Side-chain changes in a nanobody against a bacterial amidohydrolase

The target is a bacterial amidohydrolase, or possibly one domain of it. The site spans helices and a connecting loop, where acidic side chains lie beside hydrophobic ones.

Target sequence: MDCWVNTNLGAPEGDANYLFPGLAERWARGTTLSQLCDEMDAAGIEKAVLVSGYGTGDTLSWVKDAVNRFPERFAASHIIDPRQGMDAVRLVDSLVRNDGYRLIRMMALMTQKPYDDAIYFPIYSKCAELGVPVSVNVGFPGPRVPSKCQDPFALDEVCHFFPELKIIMAHGGEPWTDLCVKLMLKWPNLFYMTSAFAPKHIPAAIIRYLNTRGADRIMWASDYPVLTFERCMKEIAGLEIRDEETLAKFVAENARKLFFSA

Starting nanobody: QVQLVESGGALVQPGGSLRLSCAASGRFNRKMFMRWYRQAPGKEREWVAYIISAIGLTLYEDSVKGRFTISRDDARNTVYLQMNSLKPEDTAVYYCAAFRIIDGRKYTYWGQGTQVTVSS

Computed backbone of the complex, before any changes:
Amino acid sequence: MDCWVNTNLGAPEGDANYLFPGLAERWARGTTLSQLCDEMDAAGIEKAVLVSGYGTGDTLSWVKDAVNRFPERFAASHIIDPRQGMDAVRLVDSLVRNDGYRLIRMMALMTQKPYDDAIYFPIYSKCAELGVPVSVNVGFPGPRVPSKCQDPFALDEVCHFFPELKIIMAHGGEPWTDLCVKLMLKWPNLFYMTSAFAPKHIPAAIIRYLNTRGADRIMWASDYPVLTFERCMKEIAGLEIRDEETLAKFVAENARKLFFSA
Amino acid sequence: QVQLVESGGALVQPGGSLRLSCAASGRFNRKMFMRWYRQAPGKEREWVAYIISAIGLTLYEDSVKGRFTISRDDARNTVYLQMNSLKPEDTAVYYCAAFRIIDGRKYTYWGQGTQVTVSS
Repeated sequence: MDCWVNTNLGAPEGDANYLFPGLAERWARGTTLSQLCDEMDAAGIEKAVLVSGYGTGDTLSWVKDAVNRFPERFAASHIIDPRQGMDAVRLVDSLVRNDGYRLIRMMALMTQKPYDDAIYFPIYSKCAELGVPVSVNVGFPGPRVPSKCQDPFALDEVCHFFPELKIIMAHGGEPWTDLCVKLMLKWPNLFYMTSAFAPKHIPAAIIRYLNTRGADRIMWASDYPVLTFERCMKEIAGLEIRDEETLAKFVAENARKLFFSA
Repeated sequence: QVQLVESGGALVQPGGSLRLSCAASGRFNRKMFMRWYRQAPGKEREWVAYIISAIGLTLYEDSVKGRFTISRDDARNTVYLQMNSLKPEDTAVYYCAAFRIIDGRKYTYWGQGTQVTVSS
């Protein structure tokens, strides 16, 4: 199961081509639902969490159509702009209640504010009320923009204030991966997804935690099309994961519990 | 101790098919990973196929994808490798492996191997 699949994308903002050659062209080309399903089938991927609200394309209509046509296969998620205040809160409410959205995503690069800033608290509060998890991008990403705002240390406050809210650290958290592990040890409502890491490059601290006390906290994500499904699945087979149960949690069960349970 | 016994290796013509079996006994349990490997003469042992039976996930090395199928029968503690459209390049000793981490240590159990030879 892939927890981060970008869909009808248009041209991306920012420059990450130096890390991922051809990325801008793949984004601009977009992906049809038929192409996505074919690529998923070829890689043995049963389910995906689709992302709306990023890029220049009509991602809302695309994601809603995909979920309506294949509800057993796809779950919807949306990138929310918390700077929109109560309009953002009402959008979260509508997406979850009316459109069955299962994950709300925020990116501090969009706001340039750390995750304990007051700007996010209306969204945290609404998601806690609705029982929908929130993902937040952490770490030092490839785009050449200031990224101190994505320091996961801010989540110490957020996890304390919203103990009912399930919070997922996304995009790997480098160079703060030891802190991500420490925060997950401390906070039972804190999770991690490996989006944008090729599986062979997942930080050793994350693999060690997955193999020990973190088996229920860590889930796989590609950030497709940044990484292809084929590459991800080939490299997952080479990971030194503890056992079949732990790997099943990482690639399927943890995400299924969060995003596909009734 | 976990014991793994491979069987089904044979001499076969190019384009032919074989089904390999790996029977597990002793302290085997379904939590362990099961993989097929192969080792051609003069080459290093390489991964061929991987299965997680609980979620039906199967993965294959690129050179065998579409030709080989891994499956698992938990009632018989047996993993299978169905090999179709066999090529001379598939000639190798085929090994079944089971492993998990216990108390922070990786334990890997190997079968004895079964010889597959593809020649005209």

Numbering is sequential along each chain, not by an antibody scheme. Initially, nanobody K31, R72 and R100 form salt bridges with target E245, E244 and D243, respectively, while nanobody F33 and I55 supply nonpolar contacts. Every structure and binding outcome here is a computer prediction, not a measurement. Each variant is built on the best design so far, called the parent sequence.

1. The changes are F to N at position 28, I to F at 52 and L to Y at 57. Of the old residues, only I52 in CDR2 reaches the target, grazing E244 and L247. The variant is predicted to bind far better and becomes the parent sequence. F52 rests against target A237 and L247, and Y57 against M233, K234 and A237. Covering more helical surface with aromatic rings probably helps, though no single change can be credited.

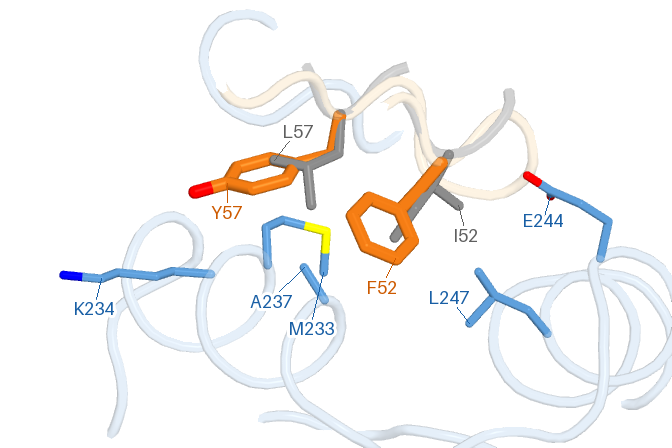
I to F at 52 and L to Y at 57 near target M233, K234, A237 and L247, with old side chains in gray overlaid on the new pose, new ones in orange and target residues in blue. Each close-up shows one of several predicted models, with close polar atoms joined by dashes; a bond that most other predictions lack is treated as absent in the text.

2. Next come M to F at position 32, I to V at 51 and F to T at 99. M32 and I51 brush target E244, while F99 has no stable contact. This combination ranks better and is carried forward. The new side chains add no contacts, but nanobody R100 now lies against target D243 and regains its salt bridge, suggesting an indirect effect on loop positioning.

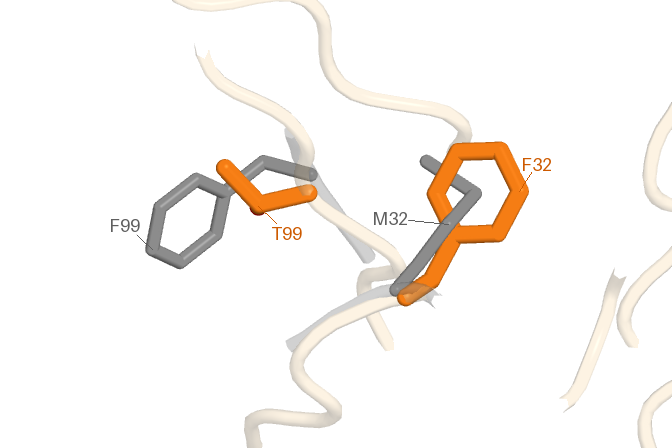
M to F at 32 and F to T at 99, with no target residue near enough to draw.

3. This variant combines R to Q at position 30, I to T at 55 and R to F at 100. R30 skims target E244, I55 sits among M233, I236, A237, L247 and V251, and R100 pairs with D243. The calculation strongly disfavors it and yields no reliable pose. A polar group in a hydrophobic patch and a lost charge pair are both plausible causes.

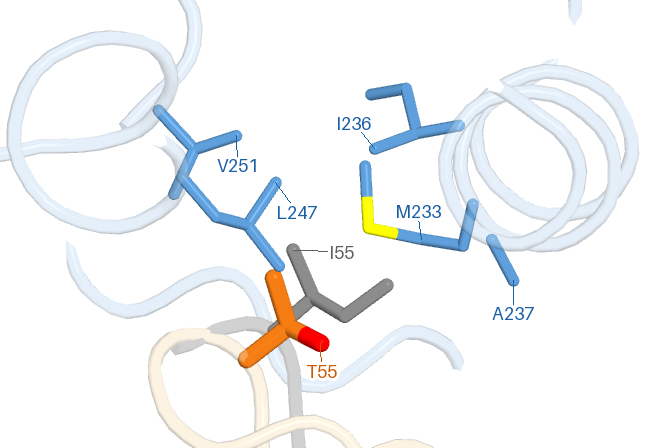
I to T at 55, overlaid on the parent pose, with target M233, I236, A237, L247 and V251.

4. The changes are A to L at position 54, Y to L at 57 and G to D at 104. A54 fits against target L247 and A248, Y57 covers M233, K234 and A237, and G104 makes no lasting contact. The predicted effect is strongly negative, and the pose is uncertain. Leucine may crowd position 54 while covering too little at 57.

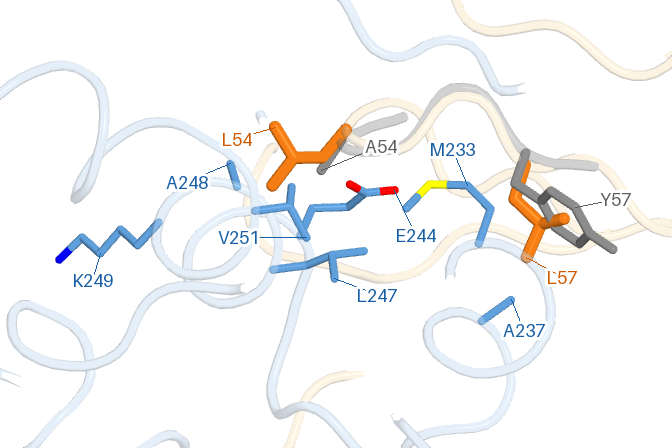
A to L at 54 and Y to L at 57, overlaid on the parent pose, with target M233, A237, L247 and A248.

5. Here K to R at position 31 joins F to Y at 33 and F to M at 52. K31 pairs with target E245, F33 contacts I241, D243, E244 and L247, and F52 meets A237 and L247. The result is a poorer predicted binder. R31 switches its salt bridge to target D243, near the like-charged R242. Y33 hydrogen-bonds to the target backbone but leaves L247, while M52 keeps the old contacts. Charge repulsion and reduced packing, including by nanobody Y57, may outweigh the new hydrogen bonds.

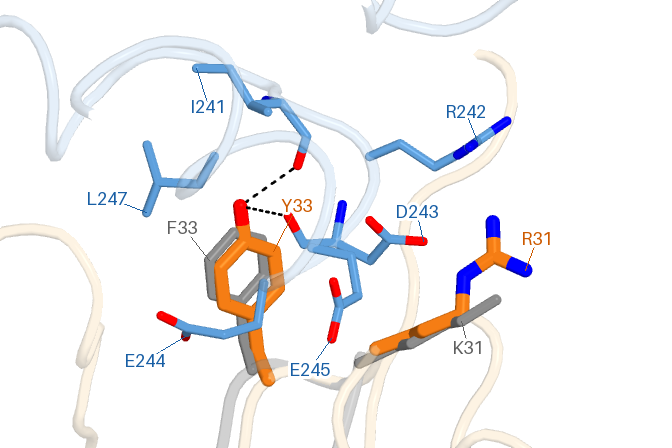
F to Y at 33 and K to R at 31 beside target I241 through E245 and L247.

6. The next set is N to F at position 29, F to I at 52 and Y to K at 107. Only F52 has steady target contacts, with A237 and L247. The calculation favors this variant, making it the parent sequence. I52 retains just A237, F29 and K107 stay off the interface, and nanobody I101 shifts its packing from target E240 to R242. These contacts do not clearly explain the gain.

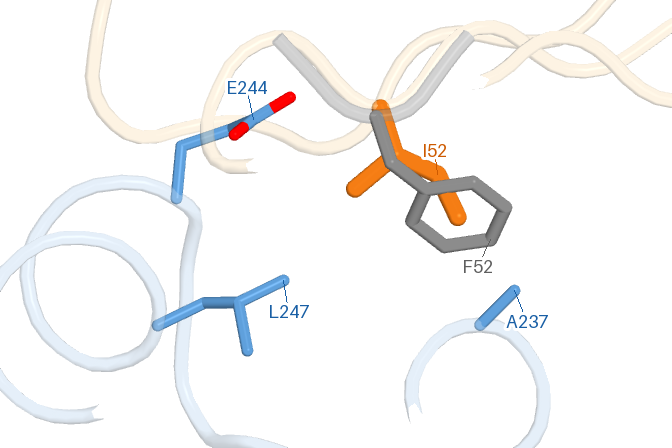
F to I at 52 with target A237, E244 and L247.

7. This variant carries I to V at position 52, S to F at 53 and R to D at 100. I52 touches target A237, S53 has a backbone hydrogen bond with E244, and R100 pairs with D243. It ranks far worse. V52 and F53 preserve those contacts, but D100 cannot form the salt bridge, and nanobody K31 and R72 lose their bonds to target E244. Nanobody R30 gains bonds, apparently without compensating. An acid facing an acidic loop is a likely penalty.

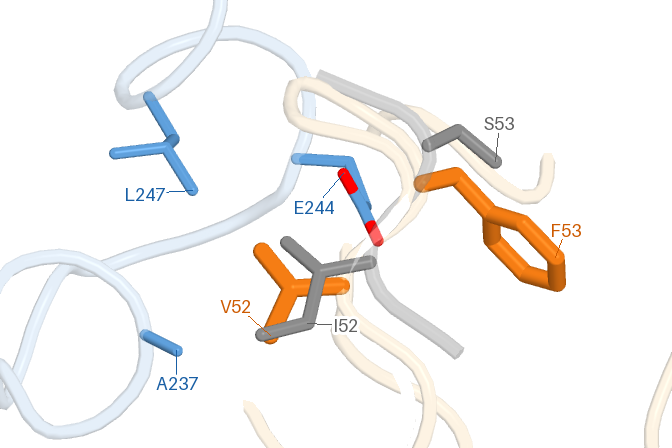
I to V at 52 and S to F at 53 with target A237, E244 and L247.

8. All the changes fall in CDR2: A to Y at position 54, Y to K at 57 and L to M at 59. A54 and Y57 lie against the target helices, while L59 grazes A237. Predicted binding is far worse. Y54 reaches target V251 and A252 but leaves L247, K57 hardly meets A237, and M59 settles against it. Nanobody I55 loses target I236 and V251. Bulk at 54 may displace this neighbor, compounding the loss of the ring at 57.

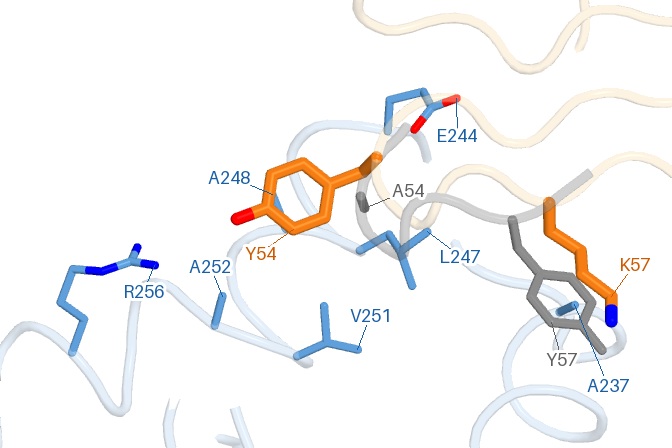
A to Y at 54 and Y to K at 57 with target A237, L247, A248, V251 and A252.

9. Now F to Y at position 32 accompanies V to I at 51 and A to G at 54. F32 and V51 skim target E244, and A54 contacts L247 and A248. The variant is disfavored by the calculation. Y32 and I51 remain peripheral, while G54 keeps the backbone hydrogen bond with target E244 but loses the packing. Alanine's methyl group probably fills a small space that glycine leaves empty.

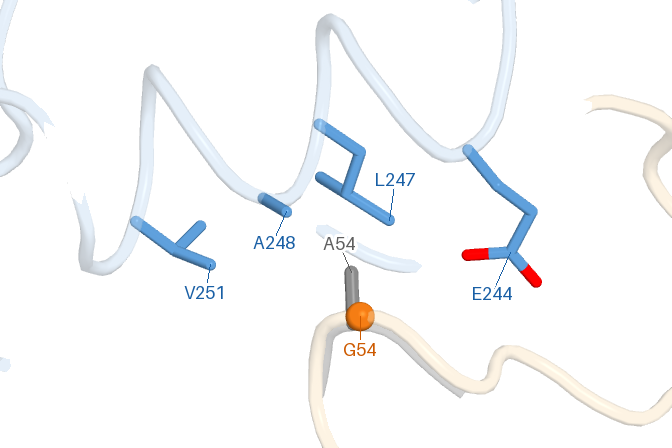
A to G at 54 with target E244, L247, A248 and V251.

10. The changes are R to K at position 30, F to N at 33 and S to E at 53. All three old residues meet target E244, R30 only lightly, and F33 also covers I241, D243 and L247. This is a much poorer predicted binder, with no dependable pose. Removing the central ring and adding negative charge beside target E244 could each contribute.

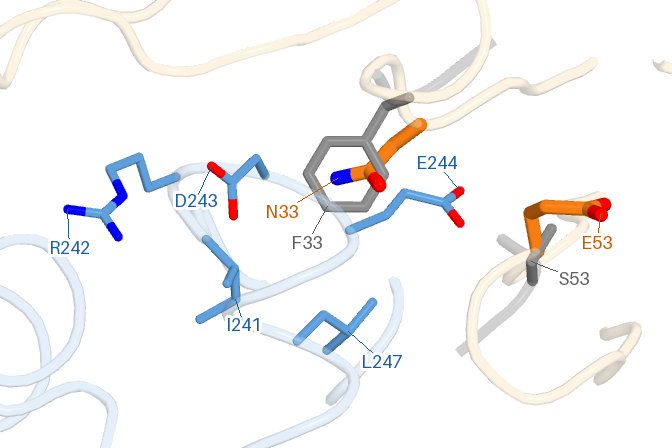
F to N at 33 and S to E at 53 with target I241, D243, E244 and L247.

11. Here V to I at position 51 and A to G at 54 come with I to F at 52. V51 brushes target E244, A54 contacts L247 and A248, and I52 touches A237. The variant ranks far worse. F52 adds target L247, but G54 loses its packing, and nanobody I55 and Y57 lose A237 and K234, respectively. Since earlier parent sequences carried F52, its effect may depend on the surrounding loop.

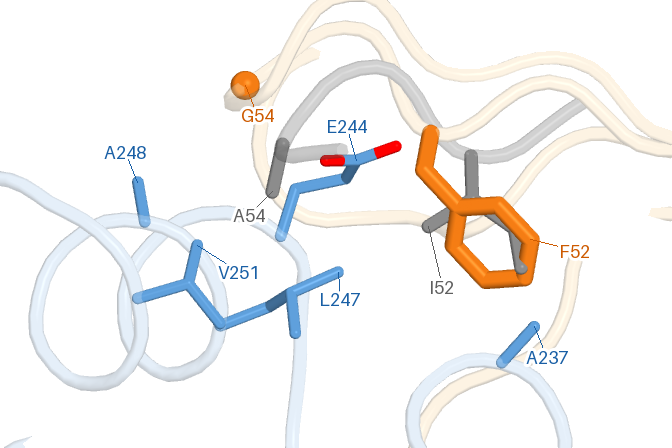
A to G at 54 and I to F at 52 with target A237, L247 and A248.

12. This set comprises F to R at position 33, R to Q at 100 and I to V at 101. F33 spans the target loop and L247, R100 pairs with D243, and I101 shares a backbone hydrogen bond with R242. The predicted effect is large and negative, and the nanobody cannot be placed reliably. Burying a charge at 33 and removing one at 100 are possible reasons.

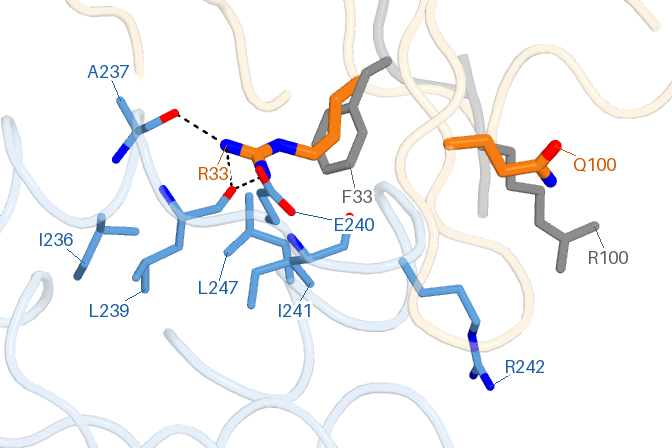
F to R at 33 and R to Q at 100 with target E240, I241, R242 and L247.

13. The changes are I to V at position 55, Y to A at 57 and R to K at 100. I55 contacts target I236, A237 and V251, Y57 covers M233, K234 and A237, and R100 pairs with D243. The variant is predicted to bind worse. V55 touches target M233 and V251, A57 has no stable contact, and K100 meets D243 without a salt bridge. The smaller side chains probably lack the necessary reach.

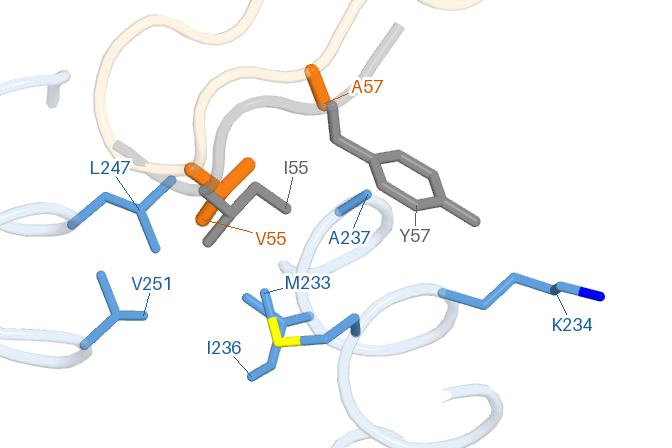
I to V at 55 and Y to A at 57 with target M233, K234, I236, A237 and V251.

14. This variant has R to S at position 30, F to I at 33 and I to L at 52. R30 grazes target E244, F33 covers I241, D243, E244 and L247, and I52 meets A237. It is strongly disfavored by the calculation, with no trustworthy pose. Hydrophobicity alone may not replace the flat ring at 33, though the other changes could also matter.

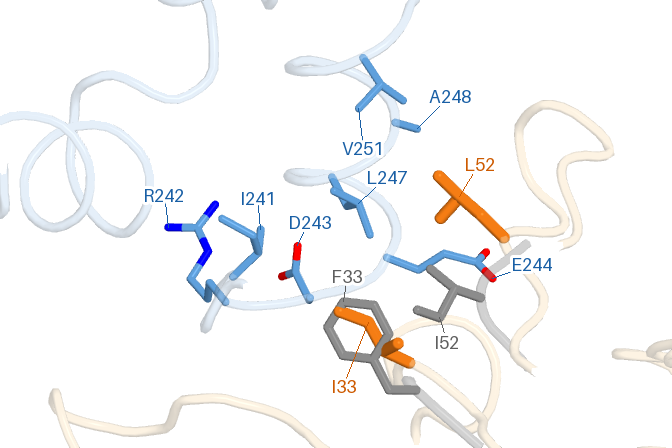
F to I at 33 and I to L at 52 with target I241, D243, E244 and L247.

The best design is variant 6, which accumulates the changes of variants 1, 2 and 6, with position 52 back at isoleucine. It is predicted to bind far better than the start, and its interface is modelled with confidence.

Final sequence: QVQLVESGGALVQPGGSLRLSCAASGRNFRKFFMRWYRQAPGKEREWVAYVISAIGYTLYEDSVKGRFTISRDDARNTVYLQMNSLKPEDTAVYYCAATRIIDGRKKTYWGQGTQVTVSS

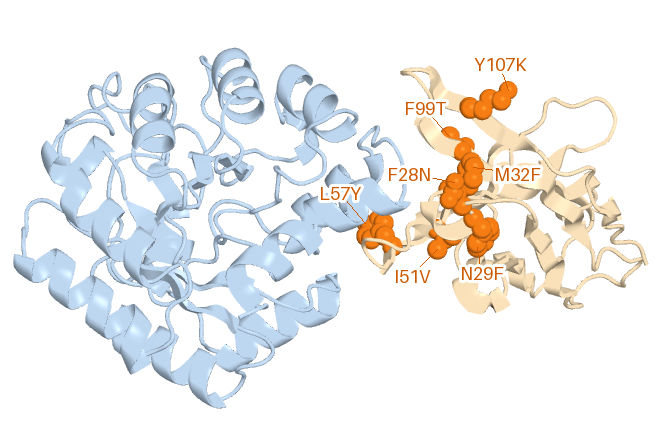
The final complex, with the target in pale blue, the nanobody in pale orange and side chains differing from the start as orange spheres.

Against this target, the predictions favor positive charges at nanobody K31, R72 and R100, facing target E245, E244 and D243, with phenylalanine at 33 bridging the loop and L247. Backbone hydrogen bonds involving nanobody positions 31, 53, 54 and 101 secure target E244 and R242. Along the helices, they favor closely fitted CDR2 side chains: a small alanine at 54, a hydrophobic isoleucine at 55 and an aromatic tyrosine at 57. Because the changes come in groups, these individual preferences remain inferences. The predictions argue against replacing F33 or R100, enlarging or shrinking A54, trimming I55 or Y57, and placing acids opposite the target's acidic stretch.